Substitutions in a minibinder against a Spy/CpxP family chaperone

The target was a Spy/CpxP family protein refolding chaperone from Pelagibius sp.

Target sequence: MFDRMARFIENDLDLTSRQRSAWRHLTADAKVAMTRAGEARRELPGQPSTSAPESTSAPEQLAALRERIAAGLAALDSVEPAFAAFYSTLDPQQRSRIDAAVAGSQRW

Starting minibinder sequence: MSKKPSLKDKKLFAYVTLVQIIFLSGGGEFTEEEKEAIIDFVISKVKDFAGDVSDEEEKEVKKFAREFLDDYNDLLENN

Predicted structure:
């Protein structure tokens, strides 16, 4: 269960009861988003199957890539309000740690 | 964050990086080969973030990243 990784954040940021509640709403939304992305992926043309991959043309592979990107964007859109709500409950030190990690992860 | 990132900071950074990889991939289960590549990428990013990363810290962050990816795959398999 993904709960172990959700608990990591609760402990790492020493979340209060109110902050923990907002975090758990976010993780529930994230779980729903990931489940929906998996379902949409299984229903798409060009979905990887148990069949040999060499039967998939380049145009089909590019279409599958496009749908993967669309699914990721949709998942992000669906969790963004809960993330904003969680972030709003944080104090400046907690925000600083998250901001630094996000900024650093986006450096090349 | 402190001037010198702690192990705690390195793990938070790894966590954020892994979440972004999941969203950028569009979701879906990762194969064992993909997990190893992601772990290597995360370690590379942690070293860029923190500078010096000891062998022990690297082992700990790799273990953390593997546990994260295993839990993510388990979520998908059990839903």
């Amino acid at each position: 269960m993904f709960d172990r990784m959700a608990r990591f954040i609760e402990n790492d940021l020493d979340l209060t009861s109110r902050q923990r509640s907002a975090w758990r709403h976010l993780t529930a939304d994230a779980k729903v988003a990931m489940t929906r992305a998996g379902e949409a992926r299984r229903e798409l043309p060009g979905q990887p199957s148990t069949s040999a991959p060499e039967s998939t043309s380049a145009p089909e592979q590019l279409a599958a890539l496009r749908e993967r990107i669309a699914a990721g964007l949709a998942a992000l859109d669906s969790v963004e309000p809960a993330f904003a709500a969680f972030y709003s409950t944080l104090d400046p030190q907690q925000r600083s740690r998250i901001d630094a990690a996000v900024a650093g992860s986006q450096r090349w | 964050m402190s001037k010198k990132p702690s192990l705690k900071d390195k793990k938070l950074f790894a966590y954020v990086t892994l979440v972004q990889i999941i969203f950028l991939s569009g979701g879906g289960e990762f194969t064992e080969e993909e997990k190893e590549a992601i772990i290597d990428f995360v370690i590379s990013k942690v070293k860029d973030f923190a500078g010096d990363v000891s062998d022990e810290e690297e082992k700990e962050v790799k273990k953390f990243a593997r546990e994260f990816l295993d839990d993510y795959n388990d979520l998908l398999e059990n839903n």

Nothing here was measured in the laboratory; all structures and binding effects are computed predictions.

The first mutant, V16L+F68W, reduced predicted binding relative to the starting design. In the binder's first helix, Leu16 met target Ala101 and Val102 as valine had, and in its third helix Trp68 still lay against target Phe2 and Met5. Binder Phe23, however, lost contact with target Met34. The larger side chains found no new partners and may have disturbed the fit. The starting design remained the current lead.

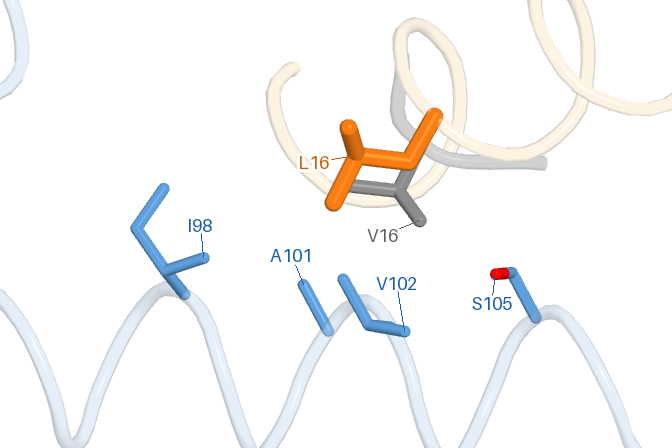
V16L beside target Ala101 and Val102, with the old side chain in gray, the new one in orange and target residues in blue. Each close-up shows one of several predicted models, with close polar atoms joined by dashes; only those that persist from model to model count as bonds in the text.

L12Q+D71I sharply reduced predicted binding. Binder Leu12 had rested against target Arg97, while binder Asp71 had touched target Phe2 and Met5 and formed a salt bridge with Arg4. The mutant could not be placed reliably on the target, so its contacts were unknown. Losing either the nonpolar leucine or the charge pair could have been responsible.

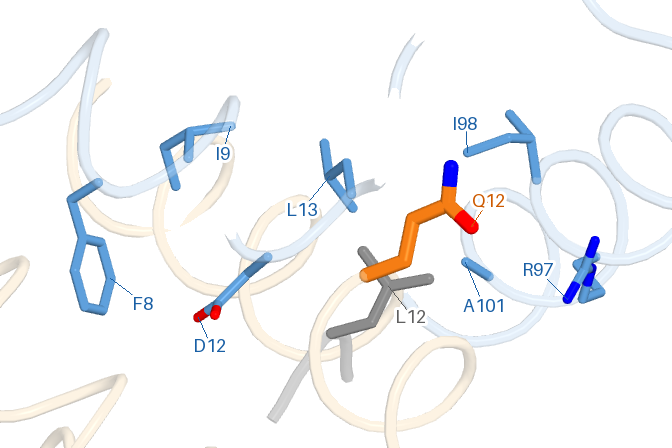
L12Q among target Phe8, Ile9, Arg97 and Ala101.

With E67Y+L76I, predicted binding was essentially unchanged, and the current lead was kept. On the binder's third helix, Glu67 had leaned on target Arg4, whereas tyrosine only grazed Arg4 and Met5. Binder Ile76 preserved leucine's contact with target Met34. Neither substitution appeared to bury much new surface.

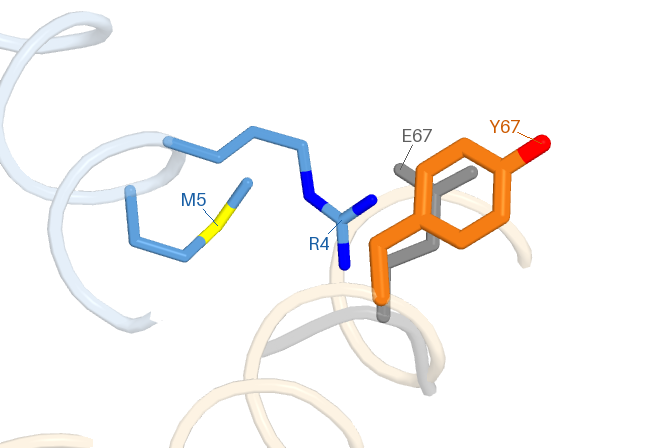
E67Y next to target Arg4 and Met5.

I22F+D74E also left predicted binding about where it was. Binder Phe22 kept isoleucine's contact with target Met34 and reached Ala75, but binder Phe23 lost target Met34 and binder Asp71 lost target Met5, so gains and losses may have cancelled. Either acid at binder position 74 merely brushed target Met1. Neither substitution was retained.

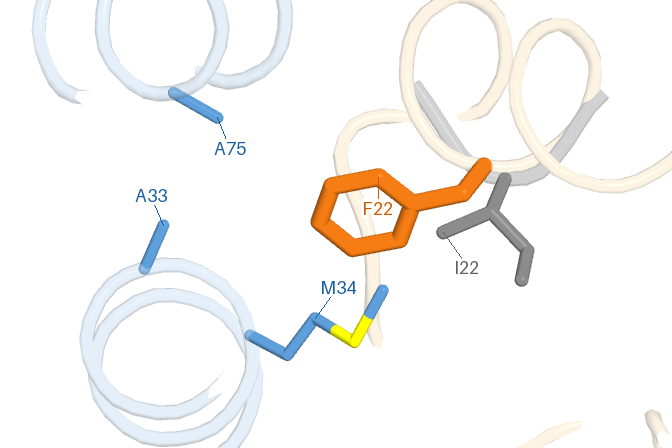
I22F with target Ala33, Met34 and Ala75.

K8N+D9Y brought a large reduction in predicted binding. Binder Lys8 had hydrogen-bonded to the backbone of target Asp12, and binder Asp9 had formed a salt bridge with target Arg97. No dependable bound arrangement emerged for the mutant. These polar interactions may have anchored the start of the first helix, although their separate roles were unresolved.

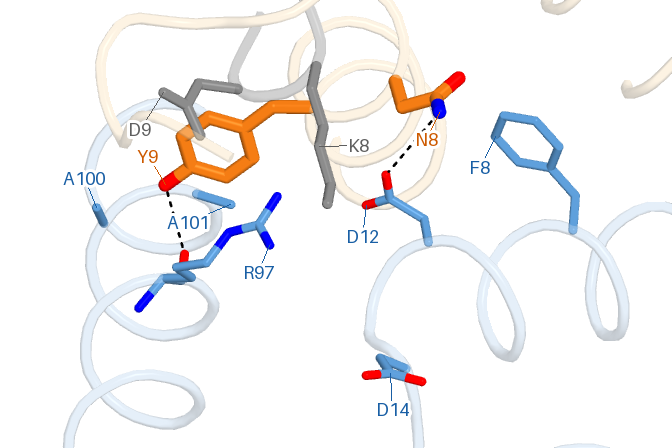
K8N+D9Y near target Asp12, Asp14 and Arg97.

For K8R+D71Y, predicted binding was greatly reduced. Binder Arg8 traded lysine's backbone hydrogen bond for salt bridges with target Asp12 and Asp14, which looked favorable in itself. Binder Tyr71, though, hydrogen-bonded to target Asp3 and gave up aspartate's contacts with Phe2, Arg4 and Met5. Binder Glu67 also left target Arg4, and binder Tyr15 left target Phe8. Both mutants lacking Asp71 had fared badly, suggesting that its salt bridge mattered, though each carried a second substitution.

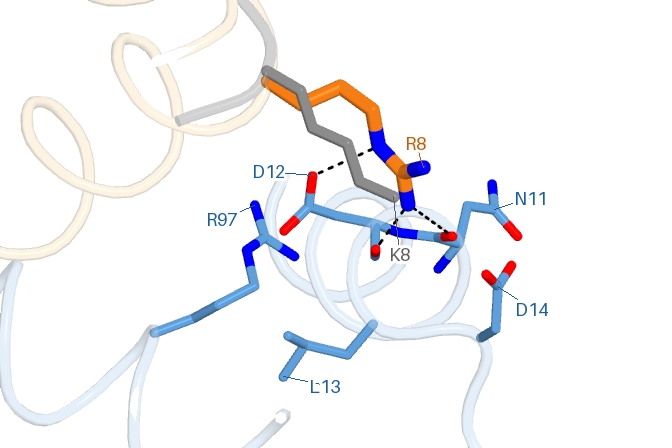
K8R alongside target Asp12, Asp14 and Arg97.

F13M+F23D severely reduced predicted binding and gave no trustworthy model of the complex. Binder Phe13 had covered target Ala101, Gly104 and Ser105, while binder Phe23 had occupied a hydrophobic patch formed by target Met34, Ala75, Leu76 and Val79. Burying a carboxylate there would be costly, making F23D the likelier cause, although it was not tested alone.

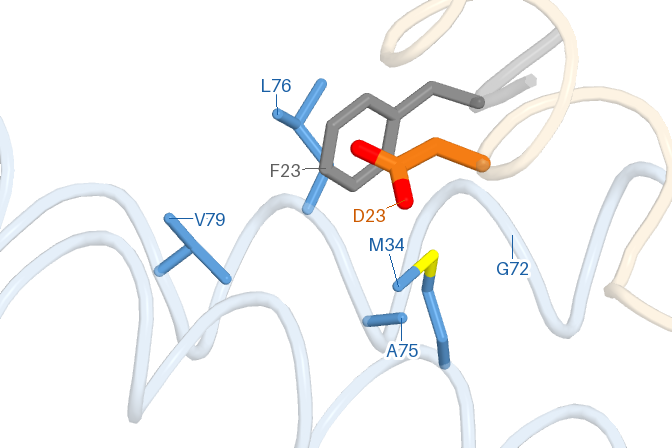
F23D with target Met34, Ala75, Leu76 and Val79.

The mutant L12F+I22F showed much reduced predicted binding. Where binder Leu12 had lain against target Arg97, phenylalanine contacted Ile9, Leu13, Ile98 and Ala101. Binder Phe22 stayed on target Met34, and binder Gln20 gained a hydrogen bond to target Gln106, but binder Lys8 and Tyr15 parted from target Arg97 and Phe8, respectively. Since I22F had been tolerated in another pairing, the ring at position 12 was the stronger suspect, perhaps shifting the helix despite its new contacts.

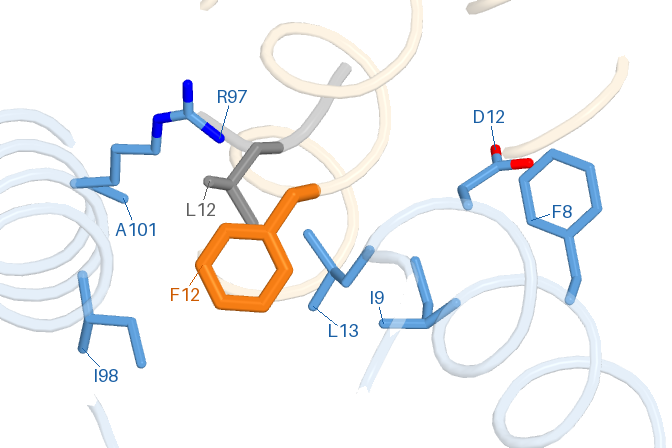
L12F among target Ile9, Leu13, Ile98 and Ala101.

Q20S+E29W reduced predicted binding. Binder Gln20 had hydrogen-bonded to target Ser105, whereas serine scarcely reached Ser105 or Trp108. Binder loop position 29 made no consistent target contact in either form. Serine was probably too short to keep the bond, although tryptophan could also have affected the loop.

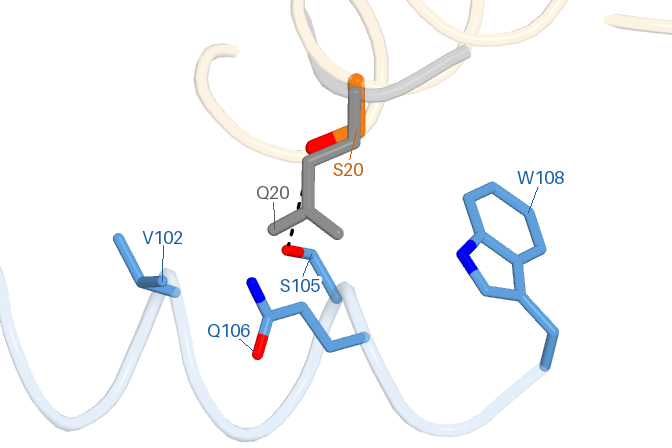
Q20S near target Ser105, Gln106 and Trp108.

With Y15M+N79W, predicted binding was again reduced. Binder Tyr15 had contacted target Met5, Phe8 and Ile9 and hydrogen-bonded to the Met5 backbone; methionine retained only Ile9. Binder Lys8 also lost target Arg97, and binder Phe23 lost target Met34. At the binder's C terminus, Trp79 settled against target Lys31, Val32 and Thr35, where asparagine had made little contact, and binder Leu24 picked up target Trp108. These additions apparently could not offset the losses.

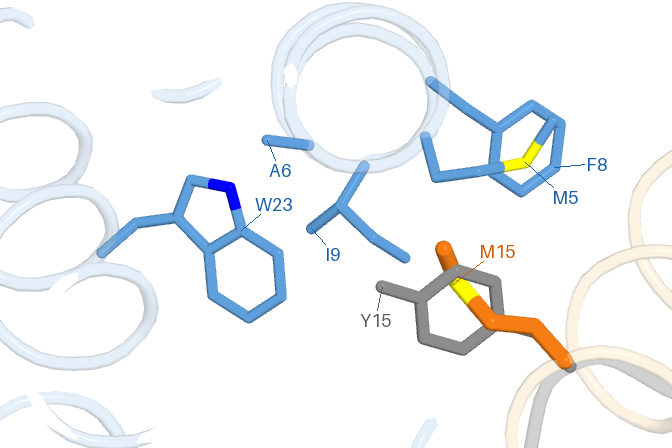
Y15M beside target Met5, Phe8 and Ile9.

L12E+E29V reduced predicted binding steeply, leaving the binder's placement uncertain. Binder Glu29 had lacked a steady target partner, which pointed toward position 12. Glutamate might have been expected to pair with target Arg97, but the site also bordered nonpolar target residues such as Ile9 and Ile98. Together with the glutamine and phenylalanine mutants, this suggested a preference for a medium-sized hydrophobic side chain. The starting design was still the current lead.

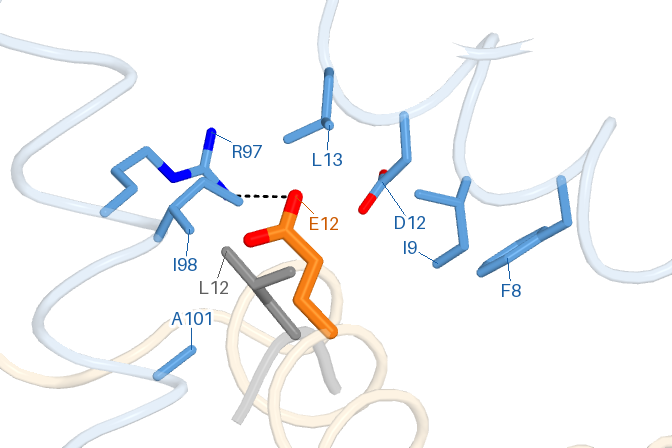
L12E with target Ile9, Asp12, Arg97 and Ile98.

I22M+G28A improved predicted binding. Binder Met22 kept isoleucine's contact with target Met34 and extended to Phe2. In the following loop, binder Ala28 rested against target Arg41, which glycine had hardly touched. Binder Gln20 gained a hydrogen bond to target Gln106, while binder Lys8 and Asp71 lost their packing against target Arg97 and Met5, respectively. A flexible methionine and an added methyl group may each have helped the fit, and both were carried forward in the new current lead.

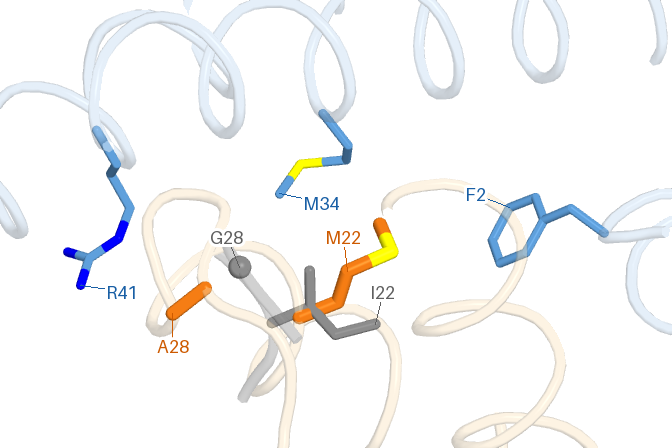
I22M+G28A with target Phe2, Met34 and Arg41.

Against this lead, E67K+F68Y made no appreciable difference to predicted binding and was not kept. Binder Lys67 contacted target Met5 instead of Arg4, possibly avoiding the like charge. Binder Tyr68 met target Phe2 and Met5 as phenylalanine had, with no evident gain from its hydroxyl.

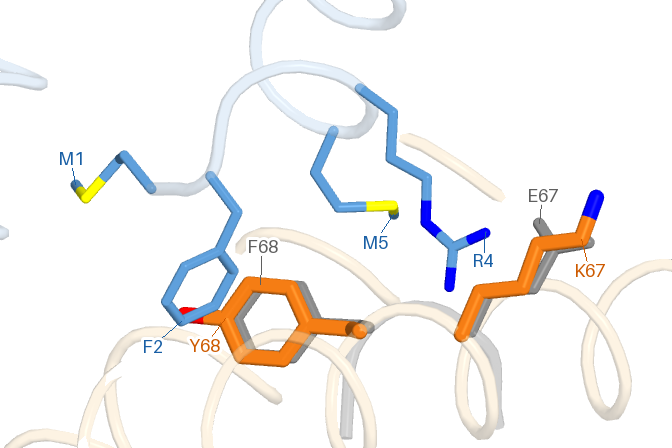
E67K+F68Y beside target Phe2, Arg4 and Met5.

F13H+Y15M reduced predicted binding. Binder His13 retained target Gly104 and Ser105 but lost phenylalanine's contact with Ala101. Binder Met15 touched target Met5, Ile9 and Trp23, as tyrosine did in the current lead. Elsewhere, binder Gln20 lost its bond to target Gln106, and binder Asp71 separated from target Met1 and Phe2. Greater polarity at position 13 or the missing ring at 15 may have loosened the interface.

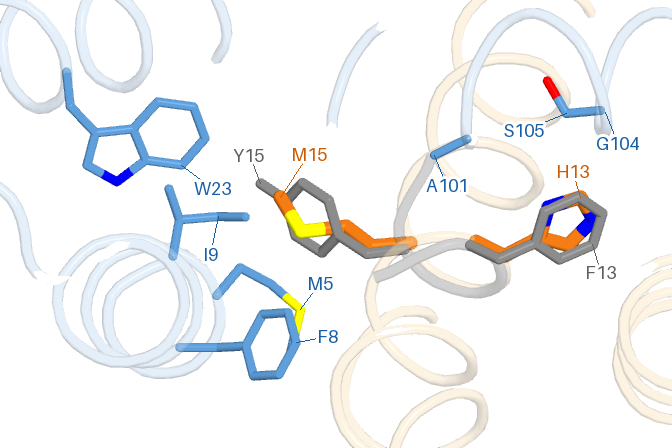
F13H+Y15M with target Met5, Ile9, Trp23, Ala101 and Ser105.

With F13L+E67Q, predicted binding improved, and this mutant became the current lead. Binder Leu13 kept all of phenylalanine's partners, target Ala101, Gly104 and Ser105, and binder Gln67 stayed against target Arg4. Binder Asp71 regained target Met5. Leucine may have suited these small target residues better, but the nearly identical contacts did not explain the gain or show which substitution produced it.

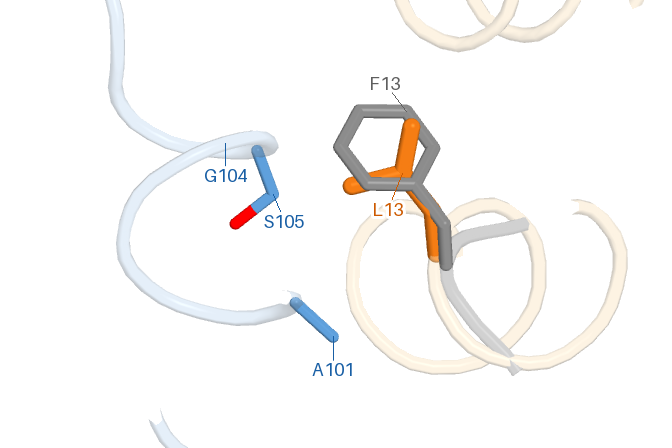
F13L next to target Ala101, Gly104 and Ser105.

Y15R+Q67E reduced predicted binding, so the current lead stood. Binder Arg15 contacted target Met5, Phe8 and Ile9 but lost tyrosine's contact with Trp23, and binder Glu67 only skimmed target Arg4. Binder Val19 gained target Met5, yet binder Lys8 lost its hydrogen bond to target Asp12 and binder Lys11 left target Phe8. A charge probably suited the nonpolar site around position 15 poorly, although the reversion at 67 may have contributed.

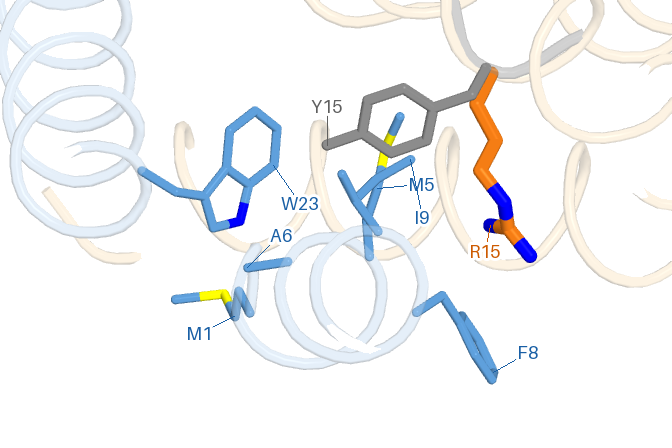
Y15R among target Met5, Phe8, Ile9 and Trp23.

The best design overall carried F13L+I22M+G28A+E67Q. Its predicted binding was greatly improved over the start, and its interface was modelled with confidence.

Final minibinder sequence: MSKKPSLKDKKLLAYVTLVQIMFLSGGAEFTEEEKEAIIDFVISKVKDFAGDVSDEEEKEVKKFARQFLDDYNDLLENN

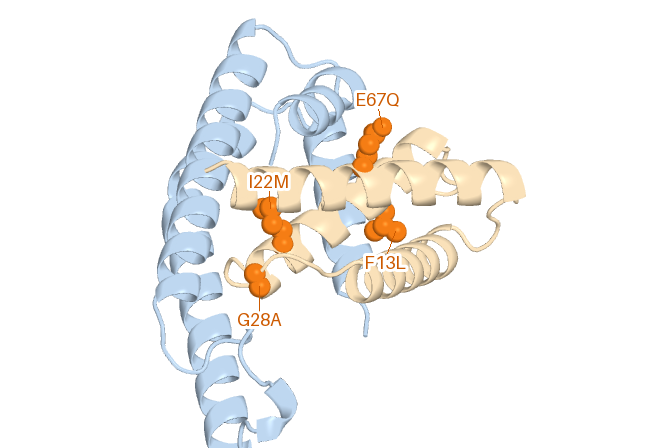
The whole final complex, with the target in pale blue, the binder in pale orange and the side chains of F13L+I22M+G28A+E67Q as orange spheres.

The predictions favored a largely hydrophobic face on the binder's first helix: Leu12 and Leu13 around target Ala101, a compact Val16 at target Val102, an aromatic Tyr15 among target Met5, Phe8, Ile9 and Trp23, and Phe23 in the patch between target Met34 and Val79. Binder Met22 at target Met34 and binder Ala28 at target Arg41 were favored as a pair. On the third helix, binder Phe64 and Phe68 covered target Met5, while position 67 accepted several residues. Polar anchors completed the interface, with binder Asp9 and Asp71 paired to target Arg97 and Arg4, binder Lys8 bonded to the backbone of target Asp12, and binder Gln20 reaching target Ser105 and Gln106.

Because substitutions always came in pairs, these preferences remained inferences. The predictions argued against removing the polar anchors, placing charge at binder positions 12, 15 or 23, giving up the ring at 15, and adding bulk at 12 or at 16 and 68 together. Extra contacts did not improve predicted binding when central packing was lost along the way.